Engineer: The target is from the nitrile hydratase beta subunit of Chloroflexota: MAKFVEGQRIRVSANSPAAPKALRDRLGVITSVVISHAPADFIAAHALEDSAEQKYEVKFEFDEKVRQVGEAQLETA

The starting design is an antibody Fv: VH: QVQLRESGPGLVKPSQTLSLTCTVSGDSVSSPGYRWNWIRQRPGRGLEWIGYIDDGGITRYNPSLRSRIAISLETAKNQLSLRLSSVSAADTAIYYCARETLRGLPRGGGSYMDFWGQGTLVTVSS VL: DIQMTQSPSSLSASVGDRVTITCRASHNVYSFLNWYQQKPGKAPKLLIYAASYLQSGVPSRFSGSGSRTDFTLTISSLQPEDFAAYYCQQTFSTPYTFGQGTRLEIK

The predicted pose of the binder on its target:
């Protein structure tokens, strides 16, 4: 299941090349665990990979803006 | 241990700028993981947050006062300051500085003011 | 802005009583909720942080509970030194906001 929960403080990894530069090493709070599910038949019918990364809405503390961020870019604070 | 002490004039005339200094001992104002807050308490009223400055110099201000506030760090003296311009009688209050920490909470997040100065009364009067 | 509403605004109680003070947030503050005690002429003192964590040096008769919008501070057996004002505070969103306070007096 999702690695992080609502209300949890996280940090954007300073070392992730996928992370936007402005957000690296910034603290935020998980405000939503983004639920993403495609039916298996939809994935198969469109020859898609079921590789959707877990995503979160994160309220960043430095500017209080909410952004969607993938799980691979986040670490515990 | 960590101690905070506010200092500044006790009496300020209307339309002038209120300037306060908070001297911190037992810790550095530049230590990561802290925010340095100003909070006031008007006579017979509750507590009102003015703003903070963090260890990286990022400031956040109460929108009700934002155009009149400046908070800064003087790291060489281990101090933070508050300037509040164009004061009126409504700015008469006890002013506190307080350290906010973001540490010590697994997963749940949060922050809290663990150390407060004793407060300094500022009276705005003609 | 997130409004914090405390109830009651004042309370009379006797030593040994169980006292409950509530705090309601206008928006979800998760567990970013603190409780402070303030005695006359003194700075506020932290009692509870993150809704339910007891600050070092605070007597165990103090406890906090709740999450999201509804929070409670409880004093299980009131002592003479507990007569003071109590404030909740949210730190989820700026401006940080305090409840209007609860004055606890001796009956």
């Amino acid at each position: 299941m999702a690695k992080f929960v609502e209300g949890q403080r996280i940090r954007v990894s300073a070392n992730s090349p996928a992370a936007p530069k402005a957000l690296r090493d910034r603290l935020g709070v998980i405000t939503s665990v983004v639920i993403s599910h495609a039916p298996a038949d939809f994935i198969a019918a469109h020859a898609l990979e079921d590789s959707a990364e877990q995503k979160y809405e994160v309220k960043f503390e430095f500017d209080e803006k909410v952004r969607q961020v993938g799980e691979a870019q986040l670490e515990t604070a | 241990q960590v101690q905070l002490r506010e200092s500044g004039p006790g009496l300020v005339k209307p339309s002038q700028t209120l300037s306060l200094t908070c001297t911190v001992s037992g810790d550095s104002v530049s230590s990561p993981g802290y925010r340095w807050n100003w909070i006031r308490q008007r006579p017979g009223r509750g507590l009102e947050w003015i703003g903070y400055i963090d260890d990286g110099g990022i400031t956040r201000y109460n929108p009700s006062l934002r155009s009149r506030i400046a908070i800064s760090l003087e790291t060489a003296k281990n101090q933070l300051s508050l300037r509040l311009s164009s004061v009126s009688a409504a700015d008469t209050a006890i002013y506190y500085c307080a350290r906010e920490t973001l540490r010590g909470l697994p997963r749940g997040g949060g922050s809290y003011m663990d150390f407060w100065g004793q407060g300094t009364l500022v009276t705005v009067s003609s | 802005d997130i409004q914090m509403t405390q109830s009651p605004s004042s309370l009379s109680a006797s030593v040994g009583d169980r006292v409950t003070i509530t705090c309601r947030a206008s928006h979800n503050v998760y567990s970013f909720l603190n409780w402070y005690q303030q005695k006359p002429g003194k700075a506020p003192k932290l009692l509870i942080y993150a809704a339910s964590y007891l600050q070092s040096g605070v007597p165990s008769r103090f406890s906090g509970s709740g999450s999201r919008t509804d929070f409670t501070l409880t004093i299980s057996s009131l002592q003479p030194e507990d007569f003071a004002a109590y404030y909740c505070q949210q730190t989820f969103s700026t401006p940080y906001t305090f409840g209007q306070g609860t004055r606890l007096e001796i009956k």

How does it sit?

Analyst: Every structure and binding outcome here is computed, not measured. Numbering runs sequentially along each chain, and heavy or light marks an antibody residue.

The Fv covers a patch of target strands and adjoining loops. Heavy Arg35 and Arg60 form salt bridges with target Glu61 and Glu64, while heavy CDR-H3 gathers around target Gln8 and Arg9. Light Tyr30, Phe32 and Phe92 cover target Glu6, Gly7, Val29 and Lys59. Light Ser93 and Thr94 hydrogen-bond to Glu64, and light framework Arg68 pairs with Glu6.

Engineer: What's the binding verdict on heavy L102I with light F92I?

Analyst: Unfavorable: much weaker predicted binding. Heavy Leu102 in CDR-H3 rests against target Arg9, and light Phe92 in CDR-L3 against Val29 and Lys59. The variant has no reliable pose. Isoleucine is still hydrophobic, but its branching near the backbone may fit either site poorly. The starting design remains the current lead.

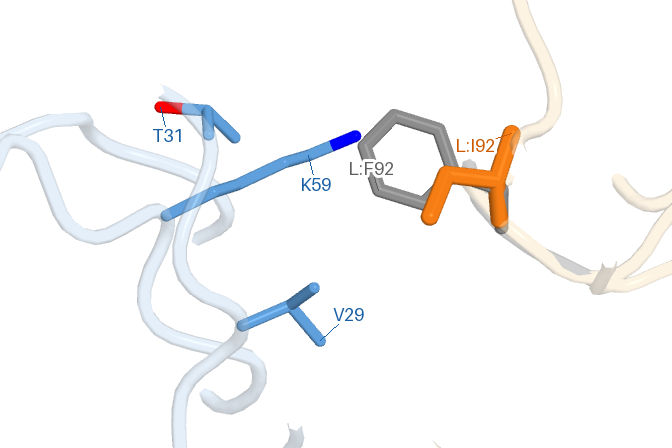
Light F92I beside target Val29, Thr31 and Lys59, with the old side chain gray, the new one orange and the target's residues blue. These views use one predicted model apiece and draw its polar contacts as dashes; a bond that most other predictions lack is treated as absent in the text.

Engineer: Which way does binding move with heavy I58Q and light T94D?

Analyst: Sharply downward, by prediction, with no dependable pose. Heavy Ile58 in CDR-H2 only grazes target Phe62, but light Thr94 grips Glu64 through both backbone and side chain. Aspartate would put a negative charge against that glutamate, a plausible cause, though the two changes aren't separated.

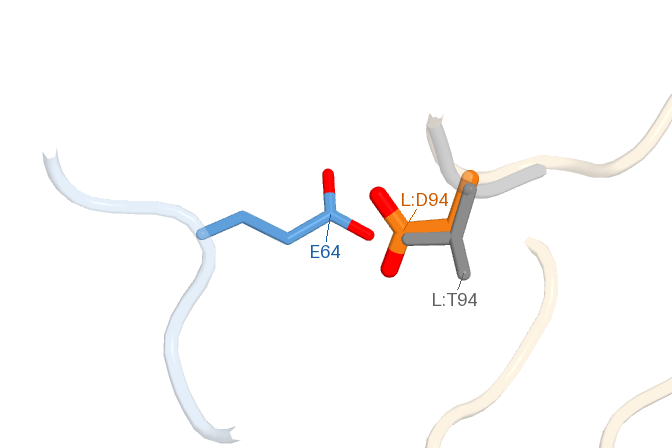
Light T94D beside target Glu64.

Engineer: Does heavy R60H/R107K enhance binding?

Analyst: Yes, predicted binding improves greatly. In CDR-H2, heavy His60 gives up arginine's salt bridge to target Glu64, still lies against that residue, and hydrogen-bonds to the Phe62 backbone. In CDR-H3, heavy Lys107 keeps touching Gln8 but loses a backbone hydrogen bond to Arg9. The compact histidine may fit this loop better, but the contacts don't fully explain the gain, and neither change can claim it alone. Both carry forward in the current lead.

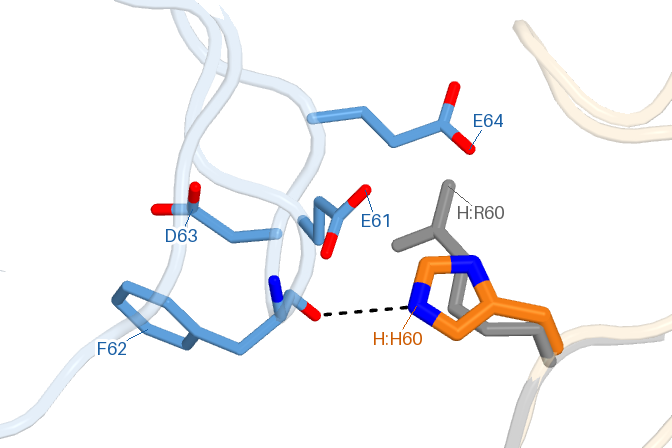
Heavy R60H beside target Glu61, Phe62, Asp63 and Glu64.

Engineer: Is heavy Y52R/G110L better, worse or a tie?

Analyst: Far worse in predicted binding, and its placement is uncertain. Heavy Tyr52 in CDR-H2 brushes target Glu61, and heavy Gly110 hydrogen-bonds to Arg9 through its backbone. Arginine could in principle pair with Glu61, but leucine may crowd the CDR-H3 loop where it approaches Arg9.

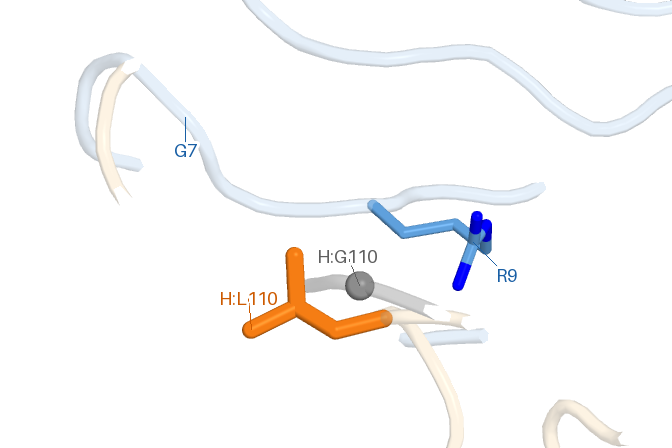
Heavy G110L beside target Gly7 and Arg9.

Engineer: Does heavy K107R/G108P hurt binding?

Analyst: Yes, it is predicted to hurt. Heavy Arg107 touches target Gln8 just as lysine does. Heavy Pro108 loses glycine's faint contact with Gly7 through Arg9, while heavy Gly109 gains a backbone hydrogen bond to Gly7. Proline may reshape the loop, and that extra bond evidently doesn't rescue the pair.

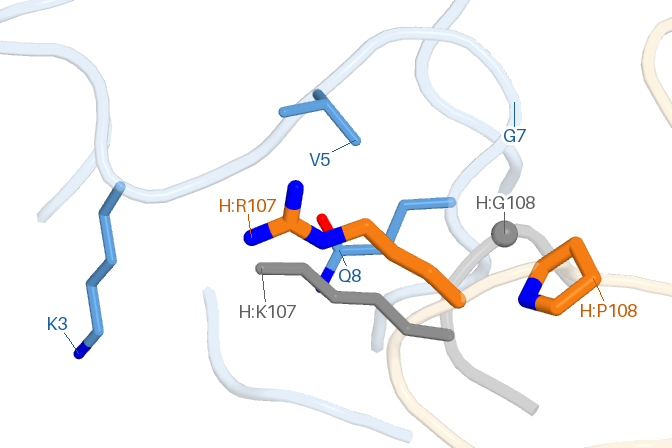
Heavy K107R/G108P beside target Lys3, Val5, Gly7 and Gln8.

Engineer: Is binding diminished with light Y30H/F32Y?

Analyst: Yes, heavily diminished in the prediction. Both sit in CDR-L1. Light His30 keeps tyrosine's contacts with target Glu6 and Gly7 but loses Thr31. Light Tyr32 stays on Val29 and adds a hydrogen bond to the Gly7 backbone, and the pose shifts. The smaller, more polar ring at light 30 may cover this patch poorly.

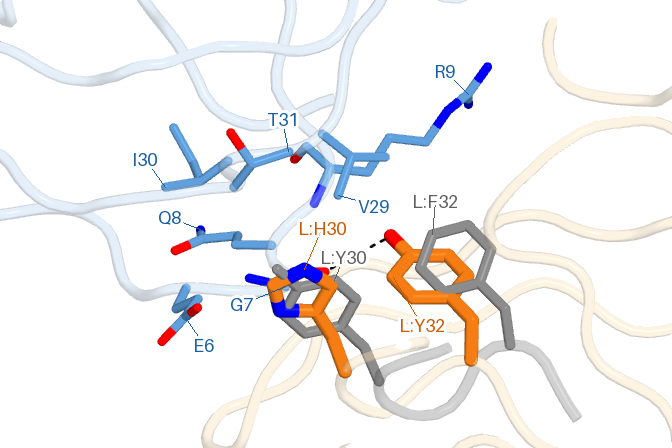
Light Y30H/F32Y beside target Glu6, Gly7, Val29 and Thr31.

Engineer: What's the verdict on heavy H60R/G109A?

Analyst: Unfavorable: modelled binding is much weaker, with no settled pose. Restoring arginine removes the heavy His60 ring that bonds to the target Phe62 backbone. Alanine adds a methyl group at heavy 109, where glycine skims Gly7 and Arg9. Either could contribute, so this step doesn't isolate histidine's value.

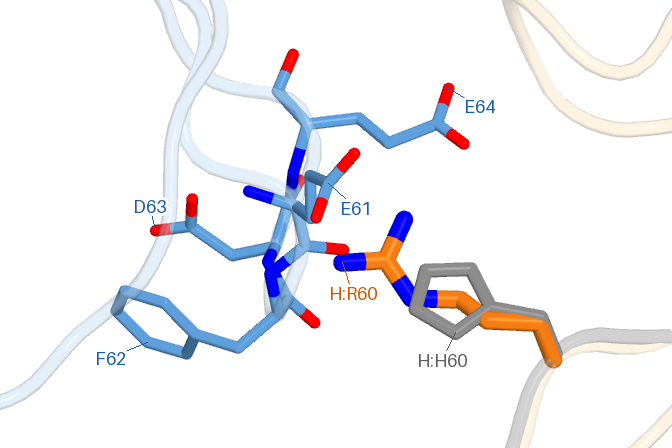
Heavy H60R beside target Glu61, Phe62, Asp63 and Glu64.

Engineer: In which direction does heavy G108T/G109N take binding?

Analyst: Neither: predicted binding is about the same. Heavy Thr108 makes no lasting target contact, while heavy Asn109 leans on Gln8 and hydrogen-bonds to the Arg9 backbone. Heavy Arg103 and light Phe32 also pick up contacts with Arg9. So these two glycines are replaceable, but more contacts needn't mean a better design. The current lead keeps both glycines.

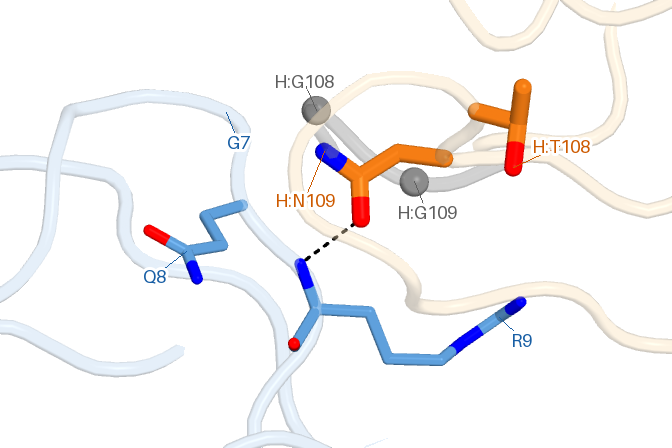
Heavy G108T/G109N beside target Gly7, Gln8 and Arg9.

Engineer: Is binding enhanced by heavy R35K with light T94I?

Analyst: No, it is expected to fall steeply, and no trustworthy pose emerges. Heavy Arg35 in CDR-H1 pairs with target Glu61 despite the like charge of nearby Arg9. Lysine keeps the charge but may miss that geometry. Light Ile94 also lacks the hydroxyl that threonine offers Glu64, so two polar anchors are disturbed at once.

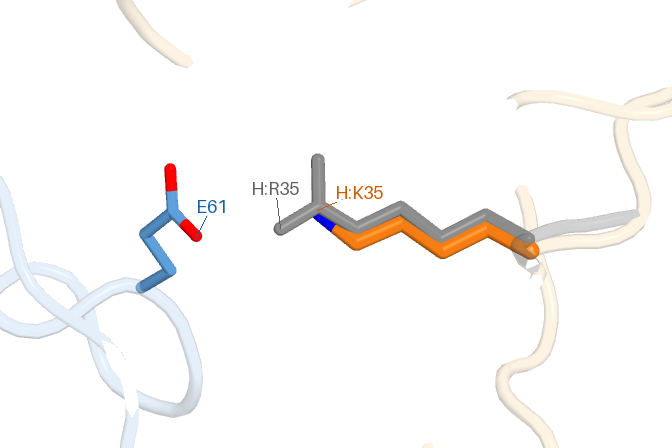
Heavy R35K beside target Glu61.

Engineer: How would you tag heavy G109W with light F32Q: better, worse or tie?

Analyst: Worse, by a wide predicted margin, without a credible pose. Heavy 109 can accept asparagine, but tryptophan may be too bulky beside target Gly7 and Arg9. Light Gln32 also replaces the aromatic ring on Val29 with a polar group less suited to that hydrophobic side chain.

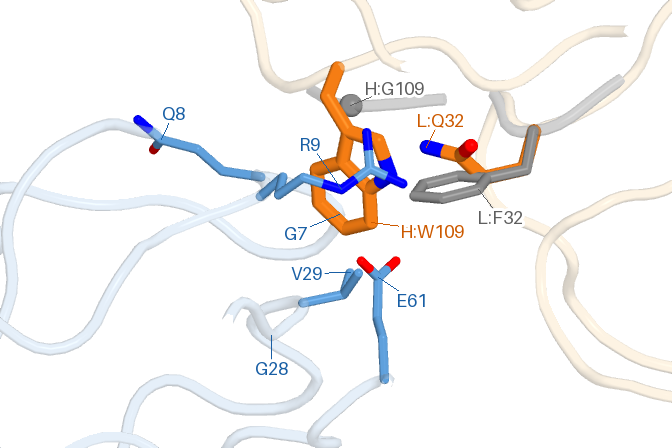
Heavy G109W and light F32Q beside target Gly7, Arg9 and Val29.

Engineer: Does binding suffer with heavy G110T/S111R?

Analyst: Yes, badly, according to the prediction, and the pose is unresolved. Heavy Gly110 bonds to target Arg9 through its backbone, and heavy Ser111 lies at the edge of the same residue. A branched threonine could distort that approach, and a new arginine could repel Arg9.

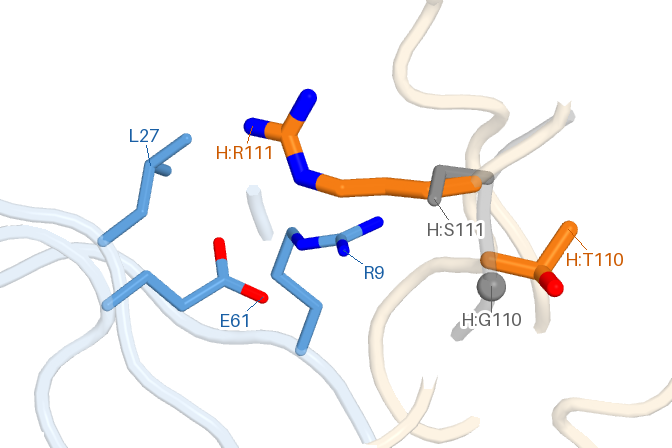
Heavy G110T/S111R beside target Arg9, Leu27 and Glu61.

Engineer: Does heavy H60I/G109S diminish binding?

Analyst: Yes, computed binding is diminished. Heavy Ile60 rests on target Phe62, but its side chain cannot make histidine's hydrogen bond to the backbone there. Heavy Ser109 only brushes Gly7. Light Ser93 loses its bond to Lys59, and light Thr94 its close packing with Glu64. Hydrophobic contact alone may be insufficient at heavy 60, though the serine could share the blame.

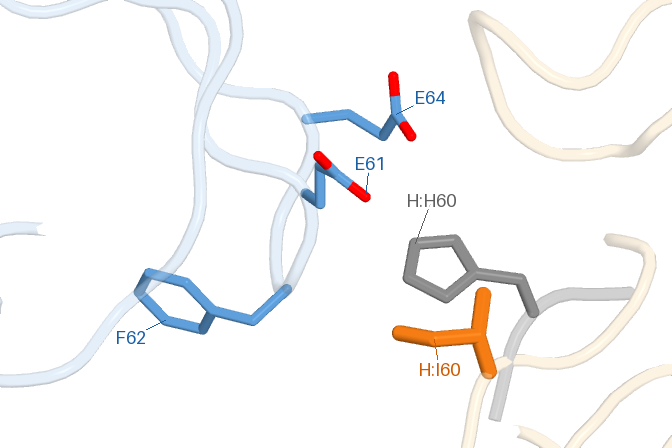
Heavy H60I beside target Glu61, Phe62 and Glu64.

Engineer: And the verdict on heavy D54N/K107R?

Analyst: Unfavorable: far weaker predicted binding and no clear pose. Heavy Asp54 in CDR-H2 has no consistent target contact, and both lysine and arginine at heavy 107 can reach Gln8, so the contacts don't explain this. Removing the acid might affect the antibody's own loops or charge balance.

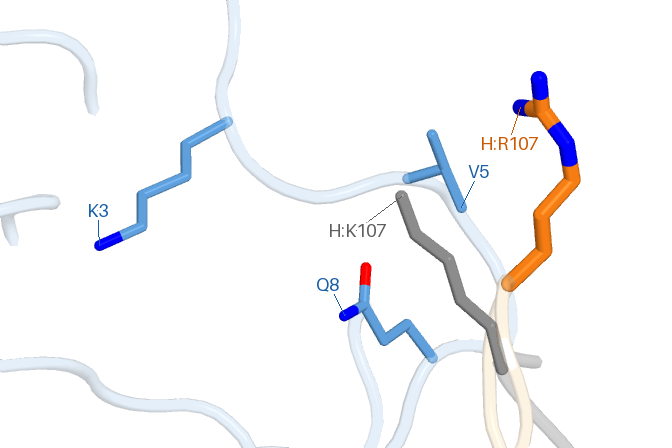
Heavy K107R beside target Lys3, Val5 and Gln8.

Engineer: Does binding go up or down with light Y30Q/S93V?

Analyst: Far down, as modelled, and the Fv cannot be placed reliably. Light Gln30 removes the broad ring spanning target Glu6, Gly7 and Thr31. Light Val93 removes the hydroxyl that bonds to Lys59. Either loss could loosen the light chain's hold.

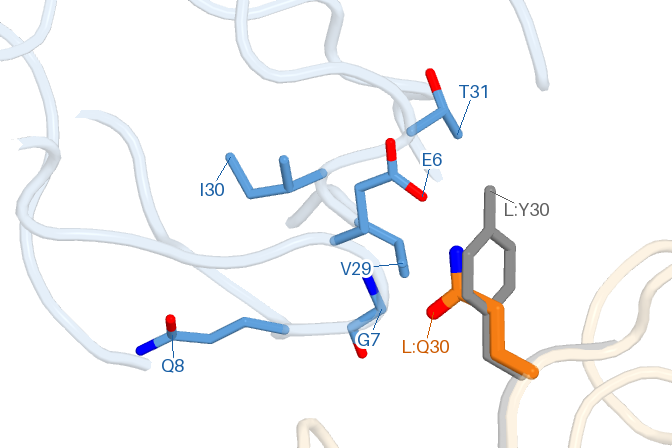
Light Y30Q beside target Glu6, Gly7 and Thr31.

Engineer: Does light Y30F/F32Y enhance binding?

Analyst: Yes, it enhances predicted binding. Light Phe30 keeps the contacts with target Glu6, Gly7 and Thr31. Light Tyr32 retains Val29, settles against Gly7 and hydrogen-bonds to its backbone. Heavy His60 moves its packing from Glu64 to Phe62, and heavy Lys107 reaches Val5. Light Ser93 loses its Lys59 bond, and light Thr94 sits less snugly on Glu64.

This differs from Y30H/F32Y only at light 30, so phenylalanine is clearly favored over histidine there, probably for its broader hydrophobic face. Tyr32's own share of the gain is unknown. Both changes join the current lead.

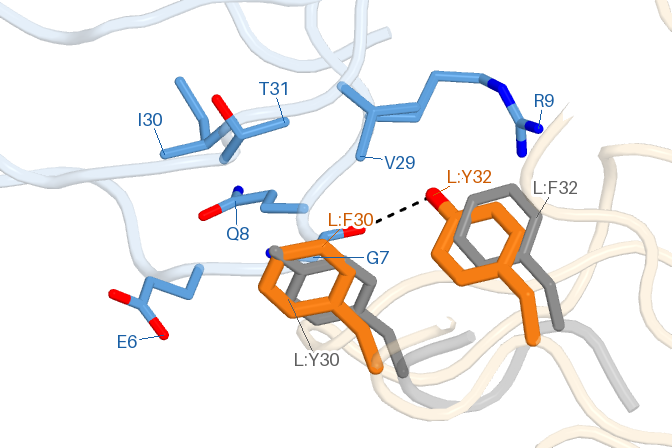
Light Y30F/F32Y beside target Glu6, Gly7, Val29 and Thr31.

Engineer: Better, worse or tie for heavy I58L with light F30H?

Analyst: Much worse, by prediction, with no convincing pose. Heavy Ile58 only skims target Arg26 and Phe62, and leucine is a conservative swap. Light His30 replaces the ring covering Glu6, Gly7 and Thr31. The earlier comparison makes histidine the likelier cause.

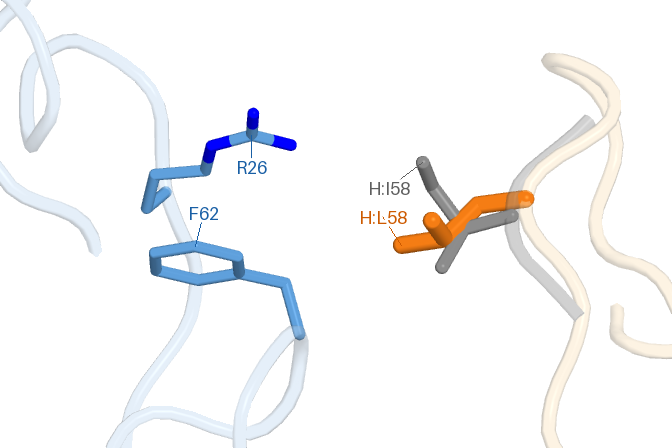
Heavy I58L beside target Arg26 and Phe62.

Engineer: Does heavy L102Q/K107Y hurt binding?

Analyst: Yes, the predicted loss is large. Heavy Gln102 still lies against target Arg9, but heavy Tyr107 loses lysine's contacts with Val5 and Gln8, and heavy Gly110 loses its bond to Arg9. Heavy His60 slips back from Phe62 to Glu64, while light Ser93 and Thr94 regain their earlier contacts. The pair seems to loosen CDR-H3's hold, and the current lead stands.

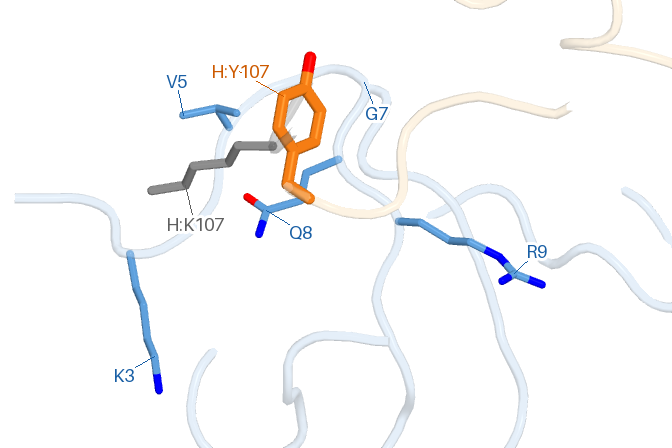
Heavy K107Y beside target Val5, Gln8 and Arg9.

Engineer: Which design comes out best overall?

Analyst: The one with heavy R60H/R107K and light Y30F/F32Y. It is predicted to bind far better than the start, with a confidently modelled interface.

Its sequence is: VH: QVQLRESGPGLVKPSQTLSLTCTVSGDSVSSPGYRWNWIRQRPGRGLEWIGYIDDGGITHYNPSLRSRIAISLETAKNQLSLRLSSVSAADTAIYYCARETLRGLPKGGGSYMDFWGQGTLVTVSS VL: DIQMTQSPSSLSASVGDRVTITCRASHNVFSYLNWYQQKPGKAPKLLIYAASYLQSGVPSRFSGSGSRTDFTLTISSLQPEDFAAYYCQQTFSTPYTFGQGTRLEIK

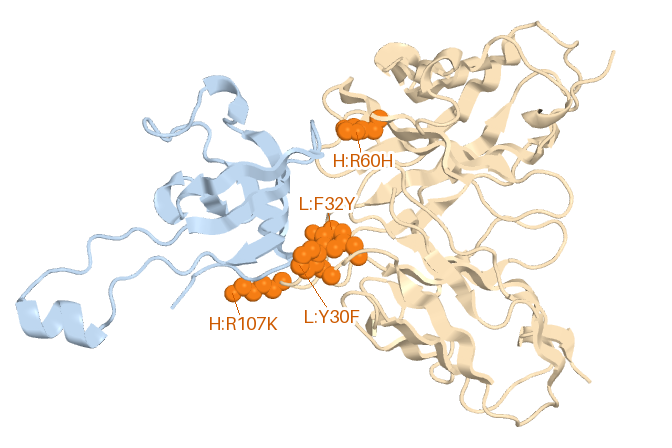
The whole final complex, with the target pale blue, the binder pale orange and side chains that differ from the start as orange spheres.

Engineer: What does this target want from a binder?

Analyst: The predictions favor aromatic cover on target Gly7, Val29 and Thr31: phenylalanine at light 30 and 92, and tyrosine at light 32, whose hydroxyl can reach the Gly7 backbone. They favor heavy His60 bonding to the backbone of Glu61 and Phe62, paired with heavy Lys107 along Val5 and Gln8.

The best design also keeps heavy Leu102 and Gly110 against target Arg9. It meets the target's acids with heavy Arg35 at Glu61, light Arg68 at Glu6, and the hydroxyls of light Ser93 and Thr94 at Glu64.

The clearest thing to avoid is histidine at light 30. More tentatively, since the changes come in pairs, the predictions argue against replacing the aromatics with non-aromatic residues, losing the light Thr94 hydroxyl, adding bulk at heavy 110, or placing like charges next to target Glu64 or additional ones next to Arg9.